Client: The target is a DUF86 domain-containing protein from Bacteroidota, possibly just one domain of it: MKKNKDSYRYRLEHIIDAMNKIELISKDLSREKFVSDIAAGSAVCYQFLIIGEAIASLPAEMTNQYDYPWYKPRSFRNFLAHEYFGVDLIMVFDTIKKDLPELRQLITMMISDLQK

The starting binder is a nanobody: EVQLLESGGGLVQPGGSLRLSCAASGRSISGYLMAWFRQAPGKERELVSEITKDGDTRYADSVKGRFTISRDNSKNTLYLQMNSLKPEDTAVYYCNALRSRGKRVLKYWGQGTLVTVSS

Folding the sequences together gives this model.
Amino acid sequence: MKKNKDSYRYRLEHIIDAMNKIELISKDLSREKFVSDIAAGSAVCYQFLIIGEAIASLPAEMTNQYDYPWYKPRSFRNFLAHEYFGVDLIMVFDTIKKDLPELRQLITMMISDLQK
Amino acid sequence: EVQLLESGGGLVQPGGSLRLSCAASGRSISGYLMAWFRQAPGKERELVSEITKDGDTRYADSVKGRFTISRDNSKNTLYLQMNSLKPEDTAVYYCNALRSRGKRVLKYWGQGTLVTVSS
């Protein structure tokens, strides 16, 4: 059904757009510069909230087609959204460097799979 | 199962060029998202470039305009043309392949090929 594919693609592209913004914001920042740049840190956190929310709203029929720990980006969004404690910007920077590239590859592959 | 073997690394002067190859065996790469990653000593592994099964490409900002990723499905090979090389391009370069089959996300890595850019 064309309607479902267009909706799925839109949601996945929304996630990619947020990832692009994280990469742009964090471009050329060392870990030390990132944790001291409150504006960059806040902007990246906002984009991670967008990513986590978008993933949480993906239909189970989409996520069930891919064996990936979908709970991780959802849990990260929940942690950032509660604001009971200061955000650990070292952990956010590590997420950009270690976890984000893997998730981006998966989302890119999912978009390509829809084009078939 | 896909096995990936990189070649074409070596020592090159700044401003020089190299072409990396990644020969795949076991299965056709035509259904795979293919990528080059690199890791410099003491640094995290980073994406250099990727190419989808449909031919769409993406590049890290640091290599845009200098590097070109391409694939030849008939030869089951991924390429990276590296021009205008700089000392900061020195790293081990890894070939990477990703595909969904059933519910499994299949990811394969090559062993890497060393590129050293030094005068």

Where do they meet?

Consultant: On a mostly helical face of the target, running from Lys97 to Lys116 and flanked by Glu23 and the Tyr66–Asp67 loop. Numbering is sequential along each chain, with no antibody scheme. All structures and binding effects here are computed, not measured. Each candidate is compared with the template, the best design so far.

Client: The first candidate changes CDR2 glutamate 50 to glycine. Glu50 grazes target Gln105 and Thr108. Is it worth pursuing?

Consultant: No, it is predicted to bind far worse, with no reliable pose. Such light contacts hardly explain that; flexible glycine may unsettle the binder's strand.

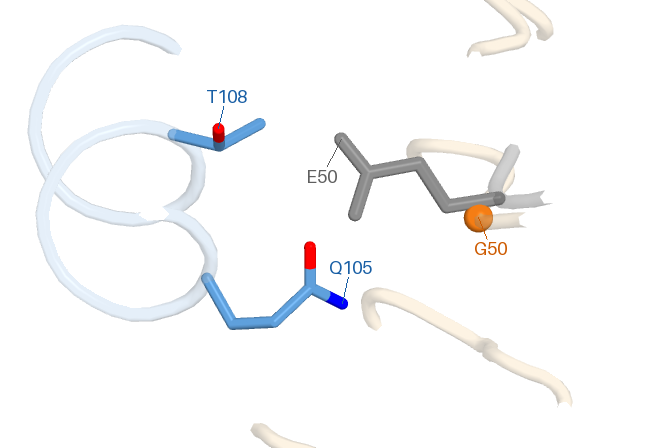
Glutamate 50 to glycine near target Gln105 and Thr108, with the old side chain gray, the new residue orange and target residues blue. Throughout, dashed lines are the polar contacts of just the one model drawn; the text counts only contacts that most of the models share.

Client: In CDR3, Val105 rests against target Tyr66 and Leu106. What does valine 105 to isoleucine do to affinity?

Consultant: It raises predicted affinity, and this becomes the template. Ile105 only brushes target Asp67, Tyr68 and Leu106, so the contacts don't explain the gain. A slightly larger hydrophobic side chain may seat the loop better.

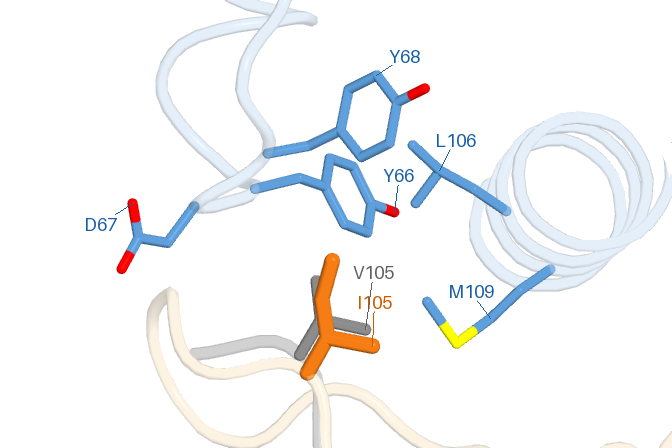
Valine 105 to isoleucine near target Tyr66, Asp67, Tyr68 and Leu106.

Client: Now glutamate 50 to histidine with threonine 52 to glutamine, both in CDR2. Glu50 skims target Arg104, Gln105 and Thr108, and Thr52 meets target Ser112. Stronger binder, weaker, or no change?

Consultant: Much weaker in the prediction, with no dependable placement. Lost charge or added bulk could be responsible; the mutations can't be separated.

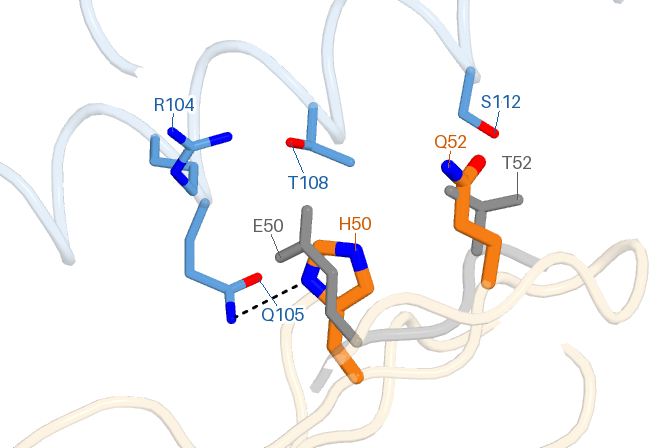
Glutamate 50 to histidine and threonine 52 to glutamine near target Arg104, Gln105, Thr108 and Ser112.

Client: Evaluate leucine 33 to glutamine with aspartate 56 to glycine. CDR1's Leu33 lies against target Gln105 and Thr108, while CDR2's Asp56 grazes target Gln115.

Consultant: Computed affinity decreases. Gln33 hydrogen-bonds to the backbone of target Gln105 and Met109 and touches Thr108 and Met109; Gly56 makes no lasting contact. Burying a polar group may cost more than those bonds return, though the glycine could also contribute.

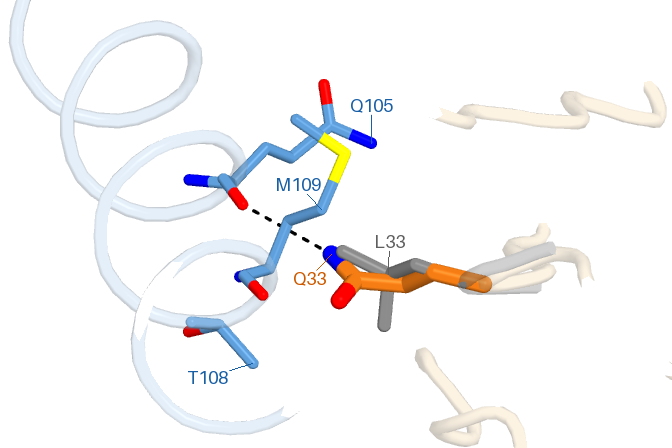
Leucine 33 to glutamine near target Gln105, Thr108 and Met109.

Client: CDR1's Ala35 just reaches target Gln105, and CDR2's Asp54 hydrogen-bonds to target Ser112. Could alanine 35 to proline with aspartate 54 to arginine cost some grip?

Consultant: Yes, the modelled grip loosens sharply and the pose becomes uncertain. Proline may distort the binder's strand, or arginine may repel target Lys116.

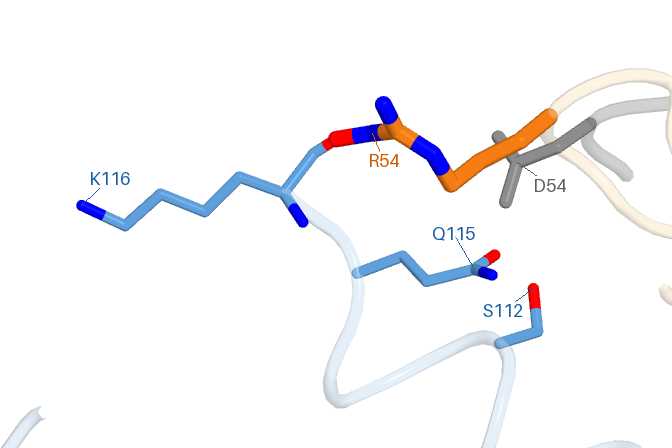
Aspartate 54 to arginine near target Ser112, Gln115 and Lys116.

Client: Is leucine 33 to isoleucine with aspartate 54 to tyrosine worth pursuing? Leu33 covers target Gln105 and Thr108, and Asp54 bonds to target Ser112.

Consultant: No, expected binding is far worse, and no convincing pose emerges. Isoleucine branches closer to the backbone and tyrosine is much bulkier than aspartate, so either might fit poorly.

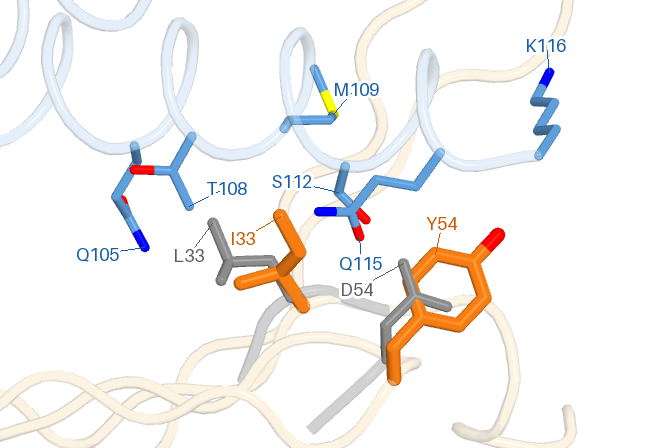
Leucine 33 to isoleucine and aspartate 54 to tyrosine near target Gln105, Thr108, Ser112 and Lys116.

Client: CDR3's Ser100 sits against target Tyr66 and Met109. What does serine 100 to arginine do to affinity?

Consultant: It leaves predicted affinity about the same, so the template keeps serine. Arg100 retains those contacts, touches target Gln65, hydrogen-bonds to its backbone and forms a salt bridge with target Asp113. Binder Leu47 also gains target Arg104, and binder Ile105 gains target Met109. The cost of immobilizing and desolvating arginine may offset all this.

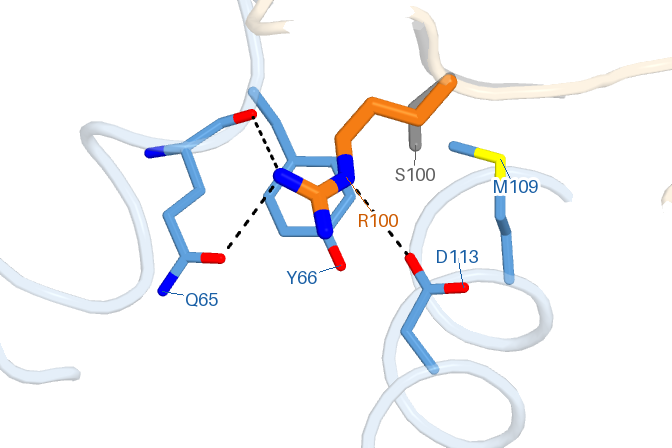
Serine 100 to arginine near target Gln65, Tyr66, Met109 and Asp113.

Client: Take aspartate 54 to leucine with arginine 58 to aspartate. Asp54 bonds to target Ser112. CDR2's Arg58 pairs with target Glu23 but lies against the like-charged target Arg104. Stronger, weaker, or unchanged?

Consultant: A much weaker binder, by prediction. Leu54 touches target Gln115, Asp58 forms a salt bridge with target Arg104, and binder Leu47 meets that arginine too. The Ser112 bond and Glu23 pairing disappear, however, and Asp58 may simply trade one repulsion for another.

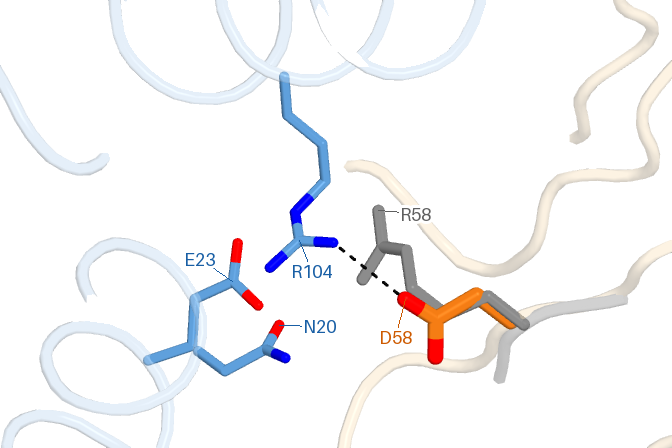
Arginine 58 to aspartate near target Asn20, Glu23 and Arg104.

Client: Evaluate asparagine 96 to phenylalanine. Asn96, at the base of CDR3, hydrogen-bonds to target Gln105.

Consultant: Predicted affinity decreases steeply, without a trustworthy pose. The ring cannot replace that hydrogen bond and probably crowds the glutamine.

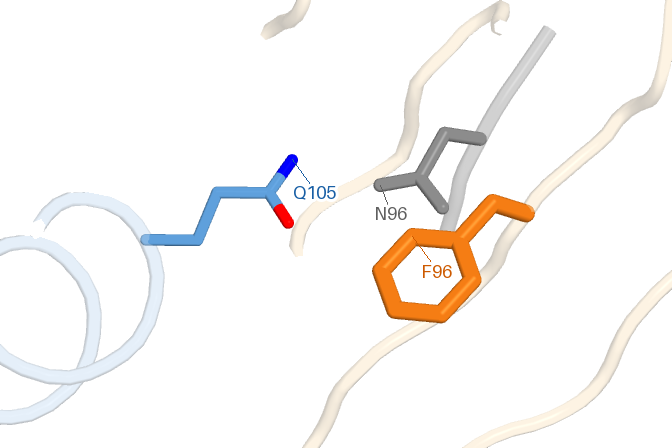
Asparagine 96 to phenylalanine near target Gln105.

Client: Could leucine 33 to aspartate cost some grip, given Leu33's contact with target Gln105 and Thr108?

Consultant: Yes, the computed grip loosens greatly, leaving no settled pose. This mutation comes alone, so it shows that the position matters. A short, charged side chain probably cannot replace leucine's nonpolar packing.

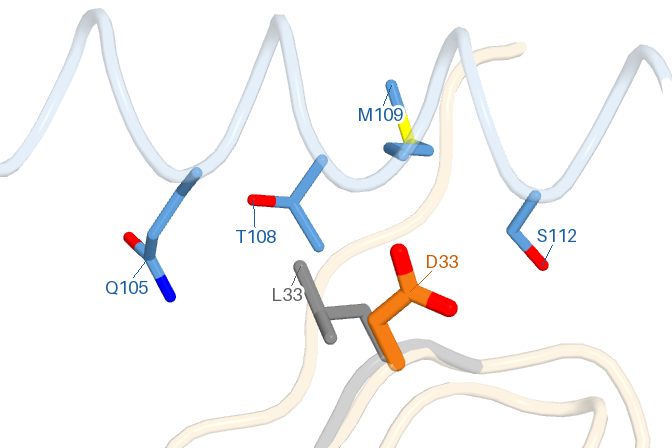
Leucine 33 to aspartate, overlaid on the template's pose, near target Gln105, Thr108 and Met109.

Client: Is arginine 58 to tyrosine with serine 100 to arginine worth pursuing? Arg58 contacts target Glu23 and Arg104, and Ser100 contacts target Tyr66 and Met109.

Consultant: Yes, it is predicted to bind better, and both mutations enter the template. Tyr58 hydrogen-bonds to Glu23 and lies against both Glu23 and Arg104. Arg100 touches Tyr66 and again bonds to target Asp113 and the Gln65 backbone. The extra contacts of binder Leu47 and Ile105 return, while binder Asp54 loses its bond to target Ser112. Since Arg100 alone changes little, tyrosine probably supplies the gain by removing repulsion, although the two may cooperate.

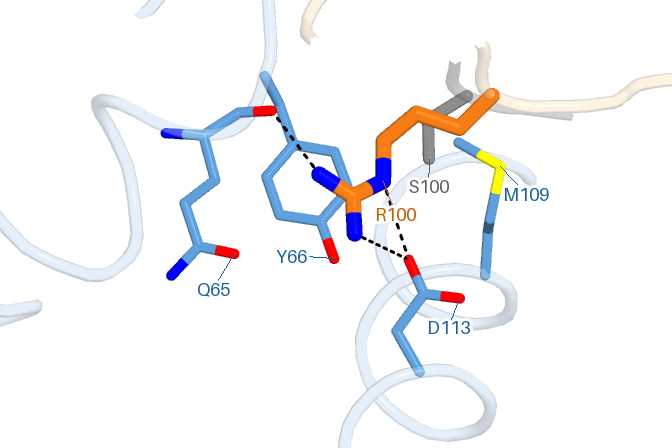
Serine 100 to arginine near target Gln65, Tyr66, Met109 and Asp113.

Client: What do arginine 100 to threonine and arginine 104 to leucine together do to affinity? Arg100 engages target Gln65, Tyr66 and Asp113, and the binder's own Arg104, in CDR3, brushes target Asp67.

Consultant: They reduce modelled affinity greatly. Thr100 keeps only Tyr66, and Leu104 has no stable partner. Binder Lys53 loses a hydrogen bond to target Ser112, and binder Ile105 leaves target Met109. Removing two positive charges near target aspartates may hurt, but neither mutation can be singled out.

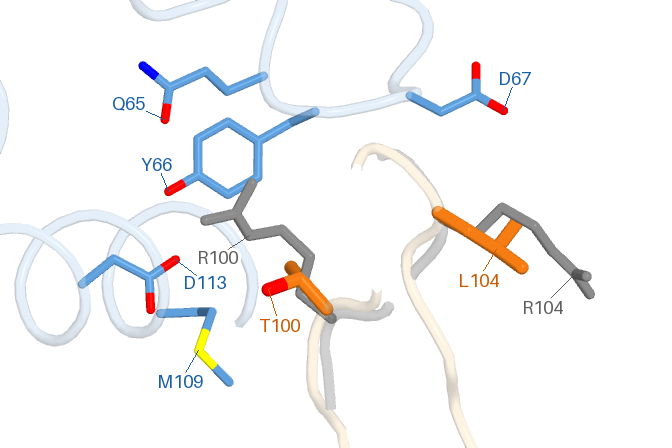
Arginine 100 to threonine and arginine 104 to leucine near target Tyr66, Asp67 and Asp113.

Client: CDR1's Gly31 has no consistent target contact. Sort glycine 31 to arginine: stronger, weaker, or no change?

Consultant: Essentially no predicted change, so glycine stays. Arg31 finds no partner either, which likely explains it. Binder Thr52 gains contact with target Ser112, while binder Arg100 loses its bond to target Gln65.

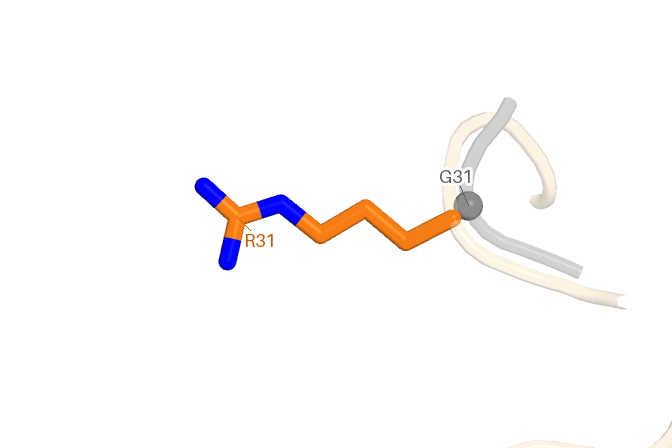
Glycine 31 to arginine, with no target residue close enough to be drawn.

Client: Evaluate arginine 104 to lysine, where the binder grazes target Asp67.

Consultant: There is no discernible effect on computed affinity, and the template keeps arginine. Lysine offers the same charge and light contact, so it is probably an equivalent here.

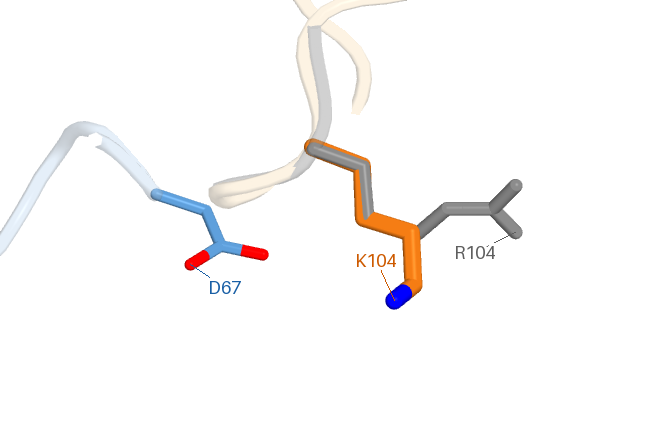
Arginine 104 to lysine near target Asp67.

Client: Could glutamate 50 to serine with arginine 100 to tryptophan cost some grip? Glu50 now hydrogen-bonds to target Thr108, and Arg100 engages target Gln65, Tyr66 and Asp113.

Consultant: Yes, the predicted grip loosens drastically, with no credible pose. Serine may be too short to reach Thr108, and tryptophan cannot form the salt bridge. Either could be responsible.

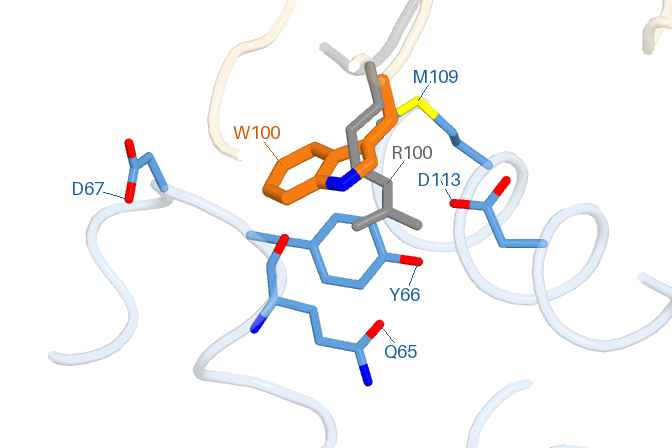
Arginine 100 to tryptophan, overlaid on the template's pose, near target Gln65, Tyr66 and Asp113.

Client: CDR3's Lys107 lightly touches target Glu102. Is lysine 107 to tyrosine worth pursuing?

Consultant: No, it is expected to bind far worse. Tyr107 hydrogen-bonds to Glu102, but binder Tyr58 loses its bond to target Glu23. Lysine's charge may matter more than its light contact suggests, or the ring may shift the pose.

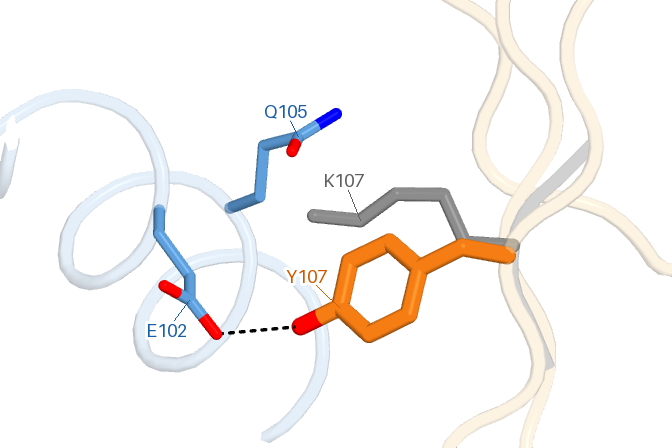
Lysine 107 to tyrosine near target Glu102 and Gln105.

Client: Which design is best overall?

Consultant: The one carrying valine 105 to isoleucine, arginine 58 to tyrosine and serine 100 to arginine: EVQLLESGGGLVQPGGSLRLSCAASGRSISGYLMAWFRQAPGKERELVSEITKDGDTYYADSVKGRFTISRDNSKNTLYLQMNSLKPEDTAVYYCNALRRRGKRILKYWGQGTLVTVSS

Its predicted binding is far better than the starting design's, with moderate confidence in the interface.

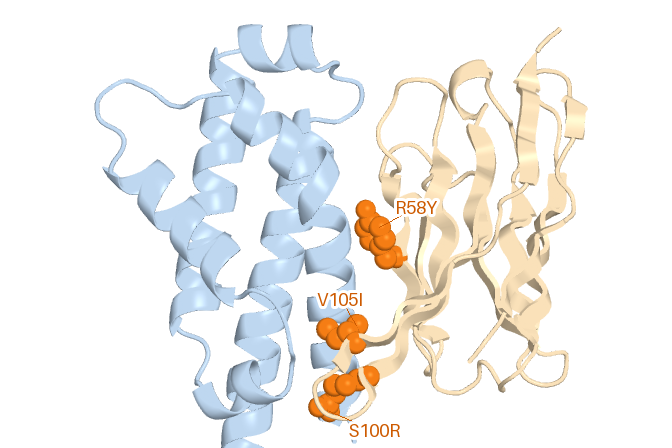
The final complex, with the target pale blue, the binder pale orange and the side chains that differ from the start as orange spheres.

Client: What does this target want from a binder?

Consultant: The predictions favor nonpolar packing around target Gln105 and Thr108, from binder Leu33, Phe37 and Leu98, with hydrogen bonds from binder Asn96 and Glu50. Between target Glu23 and Arg104, they favor a neutral ring that can hydrogen-bond, as binder Tyr58 does. In CDR3, they prefer isoleucine to valine at 105, beside target Met109, and retain Arg100 facing target Asp113, though it adds little alone. Binder position 104 accepts arginine or lysine, and 107 does better with lysine than tyrosine.

They disfavor aspartate at binder position 33, phenylalanine at 96 and glycine at 50. Every candidate replacing Leu33, Glu50 or Asp54 fares worse, although Asp54 never changes alone. Avoid judging a mutation by its new hydrogen bonds or salt bridges, since several appear here without improving predicted binding.